# A helical minibinder against an ArsR-type helix-turn-helix protein

A lone arginine projected from a strand at one end of the binding site. From there the surface ran across a helix rich in serine and histidine to a patch of acidic side chains. The site belonged to an HTH arsR-type domain-containing protein, and the starting design was a 77-residue minibinder that met it with the first two of its three helices.

Target sequence: MEIETAADILAELGNPIRLKVVRLLVKAGRDGVPVGRIQAELAIPSSTLSHHLNHLKSVGLIKQRREHTTLWCVMHYELLEGAIAFLTNECCFGLSTETLKTETVPAEHAA

Starting binder sequence: MSRAEKRQAFFDKQFSLQDKIAKELSEKIKKLGLTQKEFENYFFEEWIENGEGDTEESVREFADEQYEILEEIIKNQ

The predicted pose of the binder on its target:
């Protein structure tokens, strides 16, 4: 995952309402949640929910699936997991000392 | 401007236009026998699926289309 992509995703998650939406969708599982149910669970106006869902959609974290008169909101689990993994990959490995290698070859190798 | 700031500005402008245009339709909505809340619930749900853009023309065109669809649905009940 590219750093710009991870930054976009994480920036959109930095909002309490959007975090609540994401956590609700994660709890519900891969089938998603009807938009009307999300609105009811969060007790917010439809306009406010639409606004925040558009934010999440713009970075690819959610998508919609229409089923007759029901609009389902579905989490992109792999993308969410990828953003989290981007932050935690290489935990505790330490930084490379290679950029600090400005020293000359040790004298025993000077030829 | 950062990518996050650009997204925020886009959606704030879109939101402001949606609010303005939904309110402008209030008299037409009353003629359909709907409350403003009922229309807004329909409008914003349809926007989640199909809405786009942050210009007055694009938001107004979308709103007019949804009004016409609602009008047709109600006439066929």
């Amino acid at each position: 995952m590219e750093i710009e992509t991870a930054a976009d995703i994480l920036a959109e998650l930095g909002n309490p309402i959007r975090l609540k939406v994401v956590r609700l969708l994660v709890k519900a599982g891969r089938d998603g949640v009807p938009v009307g149910r999300i609105q009811a669970e969060l007790a917010i106006p439809s306009s406010t929910l639409s606004h925040h869902l558009n934010h999440l959609k713009s970075v690819g974290l959610i998508k919609q699936r229409r089923e007759h008169t029901t609009l389902w909101c579905v989490m992109h689990y792999e993308l969410l997991e990828g953003a989290i993994a981007f932050l935690t990959n290489e935990c505790c490995f330490g930084l490379s000392t290679e950029t600090l290698k400005t020293e000359t070859v040790p004298a025993e190798h000077a030829a | 401007m950062s990518r996050a700031e650009k997204r925020q500005a886009f959606f704030d402008k879109q939101f402001s236009l949606q609010d303005k245009i939904a309110k402008e339709l209030s008299e037409k909505i009353k003629k359909l026998g709907l409350t403003q809340k009922e229309f807004e619930n329909y409008f914003f749900e349809e926007w989640i699926e199909n809405g786009e853009g942050d210009t007055e023309e694009s938001v107004r065109e979308f709103a007019d289309e949804q009004y016409e669809i609602l009008e047709e649905i109600i006439k066929n009940q």

All structures and effects described here came from computation, and none was measured in an experiment. Each design was made from the best one up to that point, called the reference, and was compared with it.

## The margins of the interface and the contacts near target S47 and R66

The first design carried D19Q/I73K, in binder helices 1 and 3. Neither D19 nor I73 had held a lasting contact with the target. Predicted binding improved over the starting design, and this pair became the reference.

Q19 just grazed target S47, K73 stayed clear of the target, and binder F44 gained a backbone hydrogen bond to target S50. Both substitutions made an acidic binder less negative, which may have suited a target that also carried many acids. Their separate contributions could not be told apart.

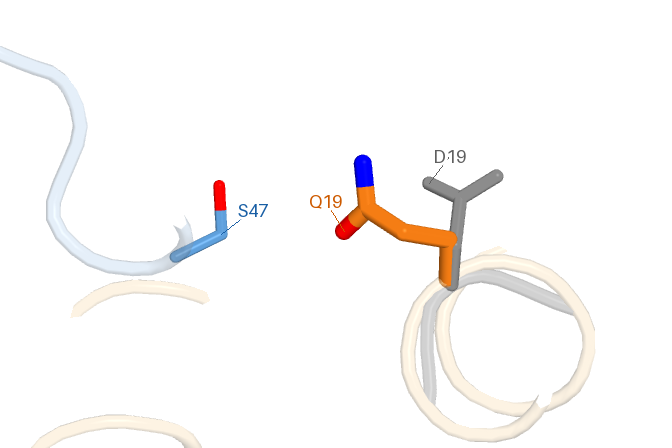
D19Q near target S47, with the old side chain in gray, the new one in orange and target residues in blue. Here and below, any dashes link polar atoms that lie close in one sampled model; the discussion ignores those that don't recur across predictions.

F15H/E49W changed one residue in each contacting helix. Binder F15 had rested against target S47 and H51, while binder E49 had lain against target L71 and R66 and formed a salt bridge with the arginine. The pair was predicted to render the binder far less potent at binding the target.

No reliable bound arrangement emerged, so new contacts could not be read. Histidine offered a smaller, more polar ring than phenylalanine, and tryptophan replaced a complementary charge with bulk. Either could have been responsible.

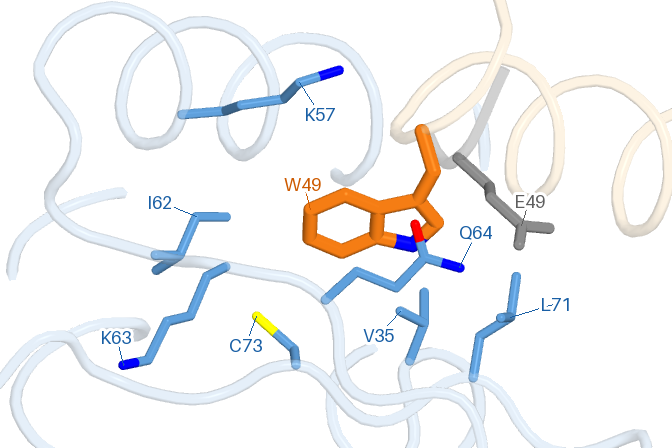
E49W with nearby target residues, including V35, K57, Q64 and L71.

A22L enlarged a helix 1 residue that had made no persistent contact with the target. Given this leucine, the binder was expected to bind better, and the design became the reference, now carrying D19Q/A22L/I73K.

L22 did not engage the target either, and the backbone hydrogen bond from binder F44 to target S50 disappeared, so the contacts did not explain the gain. Leucine might have filled space between the binder's own helices and steadied them, but that remained a conjecture.

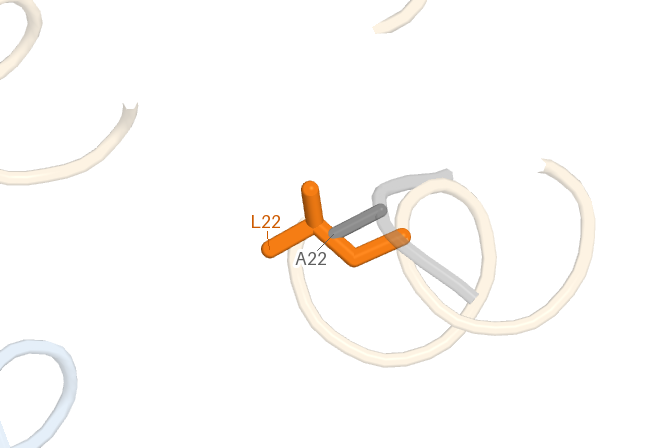
A22L, with no target residue close enough to be drawn.

## The acidic patch at target D8 and E12

R7D reversed a charge in binder helix 1. R7 had formed salt bridges with target D8 and E12, donated a hydrogen bond to the backbone of D8, and lain against both acids and V59. Predicted binding deteriorated sharply, and the reference was kept.

The complex could no longer be placed with confidence. Arginine can share its positive charge and hydrogen bond donors between neighbouring carboxylates. Aspartate offered neither, and was probably repelled by the same acids.

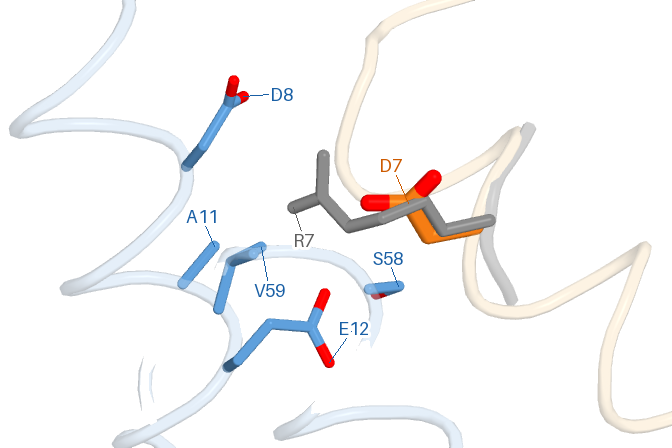
R7D overlaid on the reference pose, beside target D8, A11, E12, S58 and V59.

R7H/F15Y altered the same arginine together with binder F15, the ring against target S47 and H51. These substitutions were predicted to make the binder much less potent, and neither was retained.

The bound geometry was again uncertain. Histidine is shorter than arginine and mostly uncharged at neutral pH, so it was unlikely to bridge target D8 and E12. The added hydroxyl of tyrosine might also have been awkward, but its effect was not isolated.

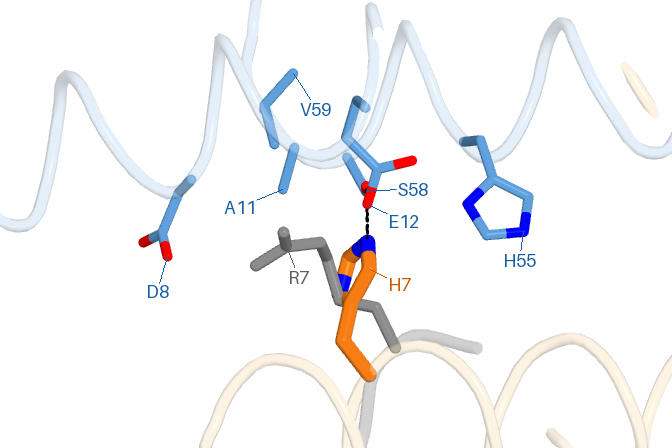
R7H among target D8, A11, E12, H55, S58 and V59.

## The serine cluster and the neighbouring strands

F44S/E45K changed adjacent residues in binder helix 2. F44 had covered target S46, S47 and S50, and E45 had paired with target R66 while touching L71. With both substitutions, the binder was expected to bind far worse than the reference.

Binder S44 hydrogen-bonded to target S46 but no longer reached S47 or S50. K45 still touched L71 and found the backbone of target T69, but the salt bridge was gone. Binder Q14 also lost its hydrogen bond to target N54. The new polar contacts apparently could not make up for a missing ring and a positive charge placed near R66.

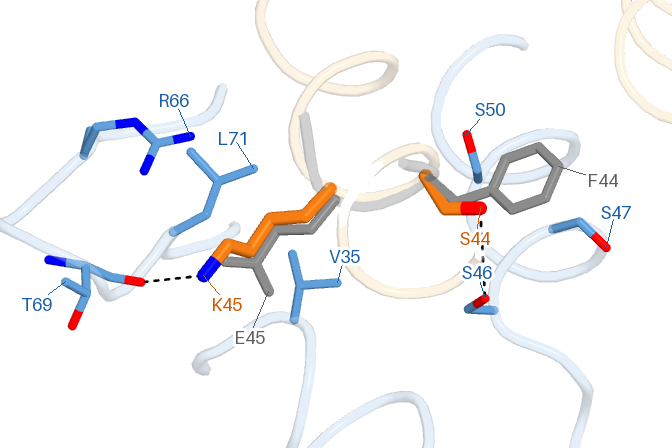
F44S/E45K with target V35, S46, S47, S50, R66, T69 and L71.

F44L/E45P replaced the same ring over the serines and the same partner of target R66. Modelled binding fell far below that of the reference.

L44 contacted target V35, S46 and S50 but not S47, and P45 kept only the contact with L71. Binder F11 gained a backbone hydrogen bond to target H51 and binder Q19 bonded to target S47, while the bond from binder Q14 to target N54 was lost. This suggested a shift in how helix 1 sat. Proline removed the charge and could have distorted helix 2, though the leucine may have shared the blame.

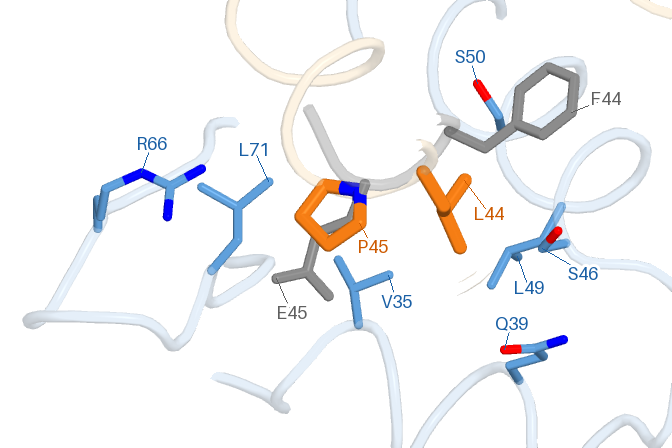
F44L/E45P with surrounding target residues, including V35, S46, S50, R66 and L71.

## Charged and polar contacts along both binder helices

R3I lay near the start of binder helix 1, where R3 had formed a salt bridge with target D8. It was predicted to render the binder less potent, and was not carried forward.

I3 only brushed D8. A branched hydrocarbon could not pair with a carboxylate, which was the likely cost. The penalty was milder than for R7D, consistent with R3 playing a supporting role at the acidic patch.

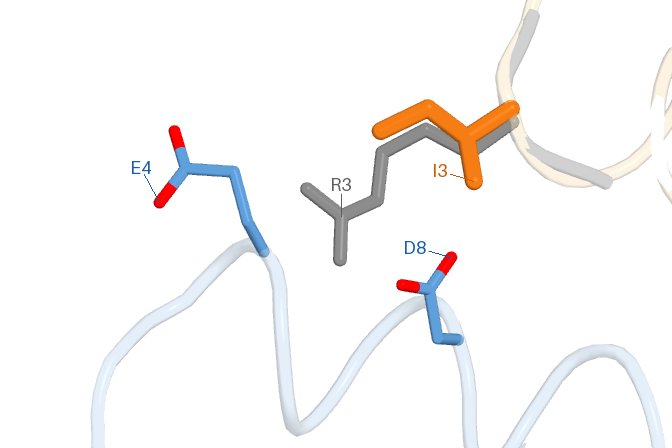
R3I beside target E4 and D8.

R7Q/F44W changed both the arginine bridging target D8 and E12 and the phenylalanine covering target S46, S47 and S50. A binder given this pair was expected to bind much worse than the reference.

The model did not settle on a trustworthy complex. Glutamine could still donate hydrogen bonds, but lacked the charge and reach of arginine. Tryptophan remained aromatic but needed more room. This design alone could not divide the loss between them.

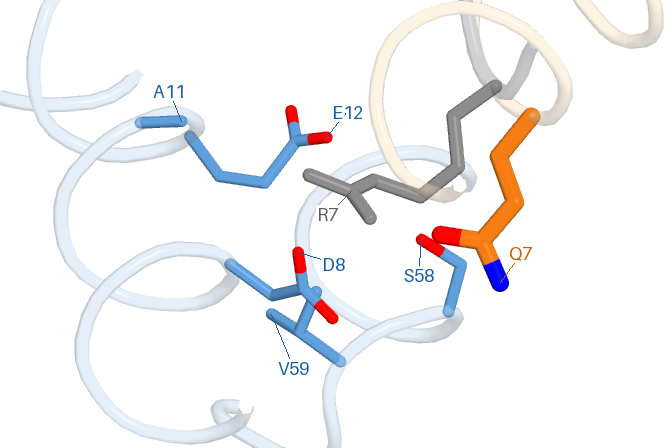
R7Q near target D8, A11, E12, S58 and V59.

N41D turned an amide in binder helix 2 into a carboxylate. N41 had been hydrogen-bonded to target S46. Predicted binding held roughly steady, and the reference stayed unchanged.

D41 kept the bond to target S46. Asparagine and aspartate are nearly the same size and both can accept a hydrogen bond from a serine hydroxyl, which probably explained the tolerance.

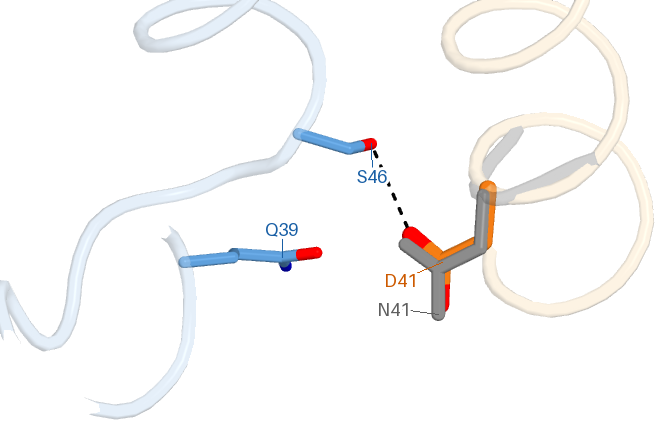
N41D beside target Q39 and S46.

R7V put a small hydrophobic residue in place of the arginine that had engaged target D8, E12 and V59. The substitution was predicted to leave the binder far less potent than the reference.

No dependable binding mode was found. Valine brought no negative charge, so repulsion could not be the whole explanation for the losses at binder position 7. What aspartate, histidine, glutamine and valine all lacked was a long, positively charged side chain.

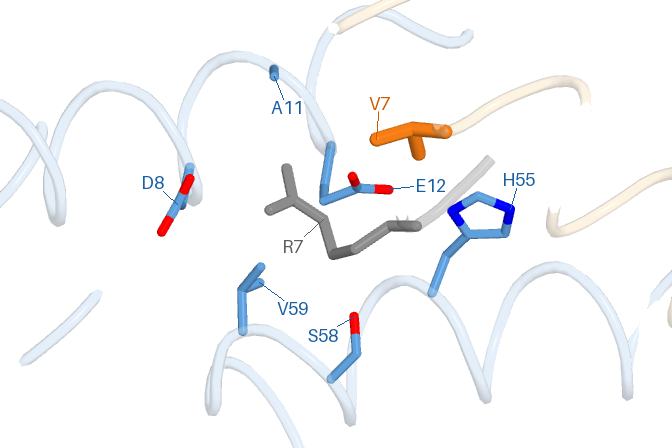
R7V overlaid on the reference pose, among target D8, A11, E12, H55, S58 and V59.

## The central helix of the site and its flanks

F44M exchanged the binder ring lying over target S46, S47 and S50 for a flexible hydrophobic chain. With methionine there, the binder was expected to bind far worse, and F44 was kept.

M44 touched the same serines, and binder R3 came to lie against target D8, so the contacts alone did not account for the drop. A rigid, flat ring may have covered these small side chains more completely than methionine could.

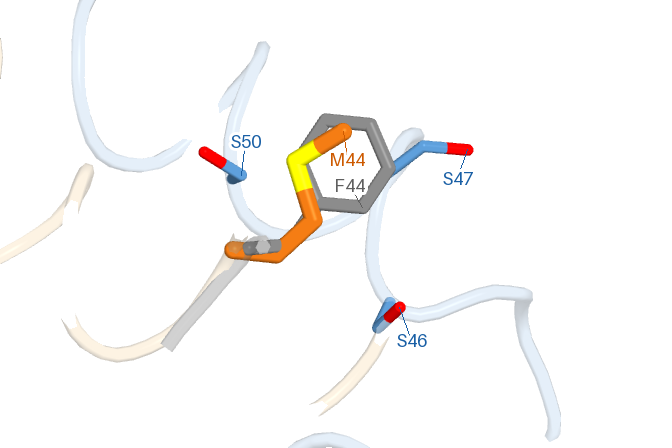
F44M over target S46, S47 and S50.

E46S removed an acid from binder helix 2 that had formed a salt bridge with target R66. Computed binding was essentially level with the reference, and the substitution was not adopted.

The new serine made no lasting contact with the target, while binder R3 picked up a salt bridge with target E4. Binder E45 and E49 remained available to R66, which plausibly made E46 redundant.

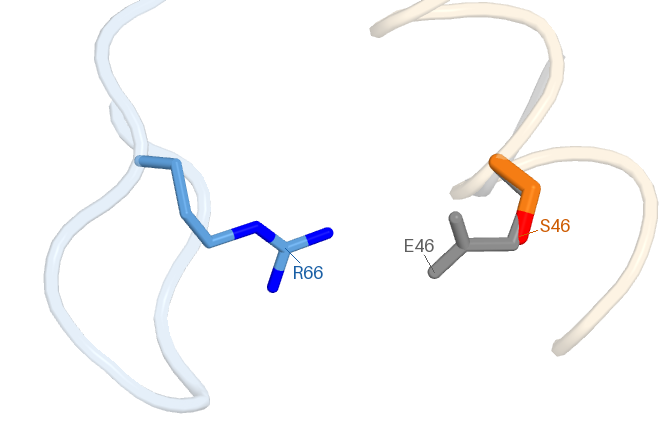
E46S near target R66.

F11I changed a binder helix 1 ring that had rested on target N54, H55 and S58. It was predicted to render the binder much less potent, and was set aside.

I11 still met N54 and H55 but fell short of S58, and binder Q14 lost its hydrogen bond to N54. Binder R3 now touched target E4 and bonded to its backbone, and binder R7 bonded to target S58. The shorter, branched side chain seemed to let helix 1 resettle without recovering the coverage of the ring.

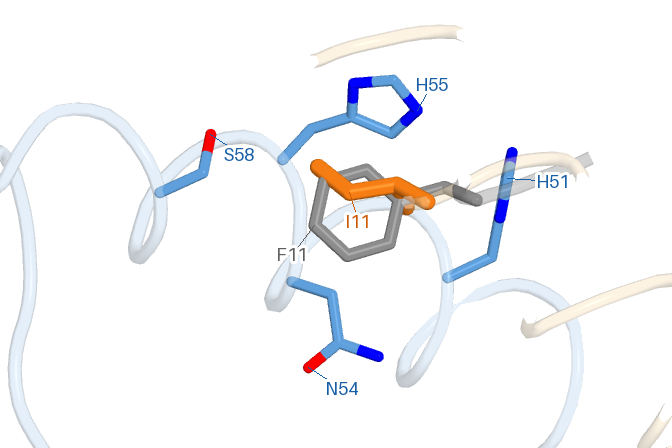
F11I with target H51, N54, H55 and S58.

A4E/Q8F enlarged two lightly engaged residues of binder helix 1. Binder A4 had skimmed target A11, and binder Q8 had only just reached target H51 and H55. Given both substitutions, the binder was expected to bind far worse than the reference.

Binder E4 pressed against target A11, and binder F8 against target E12 and H55, so closer contact had not helped. The glutamate brought negative charge toward the acidic patch, and the ring may have crowded E12, a partner of binder R7. Neither explanation was tested separately.

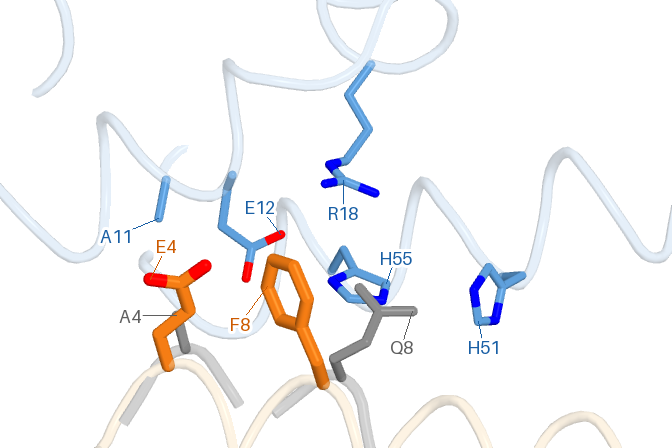
A4E/Q8F with target A11, E12, R18, H51 and H55.

F44W, this time alone, enlarged the binder ring covering target S46, S47 and S50. Predicted binding declined, and the reference was retained.

W44 lay on the same serines. The loss was smaller than with methionine, suggesting that an aromatic face mattered and that phenylalanine fitted more closely than tryptophan. Since this design kept a defined pose, R7Q had probably driven much of the larger loss in R7Q/F44W.

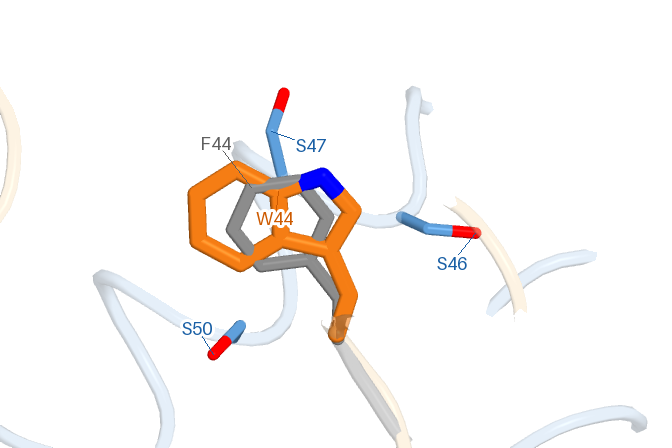
F44W over target S46, S47 and S50.

F11M placed a flexible chain where the binder ring had contacted target N54, H55 and S58. It was predicted to make the binder less potent, so F11 stayed.

M11 reached N54 and H55 but, like isoleucine, missed S58. Binder Q14 kept its hydrogen bond to N54, which may explain why methionine cost less than isoleucine. Neither appeared to match the breadth of phenylalanine.

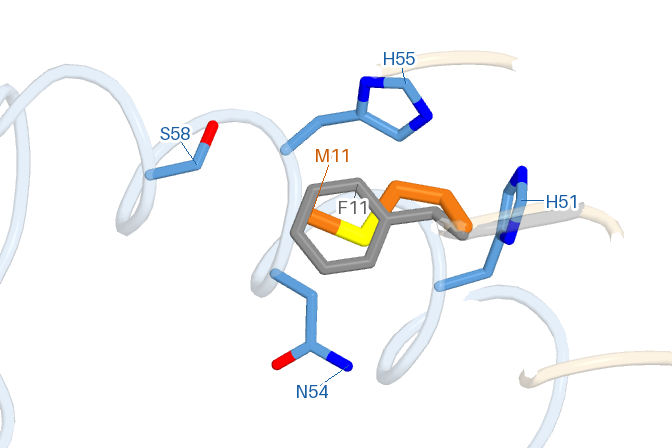
F11M with target H51, N54, H55 and S58.

## The complex and the preferences of the site

The best design overall carried D19Q/A22L/I73K. It had a confidently modelled interface and was predicted to bind far better than the starting design, although all three substitutions lay outside the main contacts.

Final binder sequence: MSRAEKRQAFFDKQFSLQQKILKELSEKIKKLGLTQKEFENYFFEEWIENGEGDTEESVREFADEQYEILEEKIKNQ

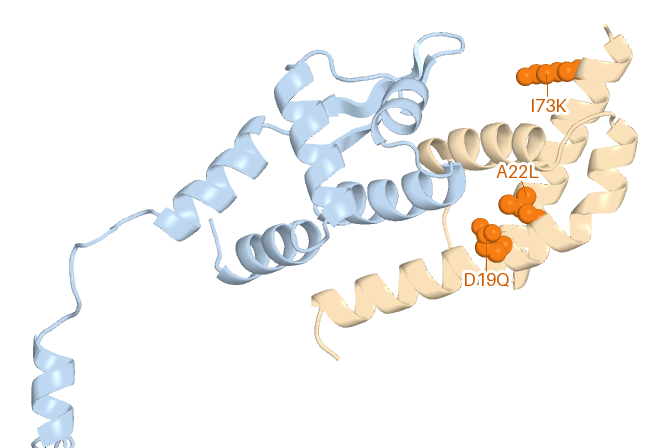
The whole final complex, with the target in pale blue, the binder in pale orange and the side chains that differ from the start as orange spheres.

The predictions favored a long, positive side chain at binder position 7, where arginine bridged target D8 and E12, with R3 in support. Along the central helix of the site they favored phenylalanine at binder position 11, over target N54, H55 and S58, and at position 44, over target S46, S47 and S50. Binder F15, E45 and E49 were changed only in pairs, all predicted to bind much worse, so keeping the ring by target H51 and the acids by R66 was the cautious choice. Binder I48, set among target V35, L53 and L71, and Q14, bonded to target N54, were never varied.

There was latitude at binder position 41, which accepted asparagine or aspartate, and at position 46, which could give up its charge. The predictions argued against removing either arginine from the acidic patch, adding acid and bulk together beside it, or trading F11 or F44 for a non-aromatic side chain or F44 for a larger ring.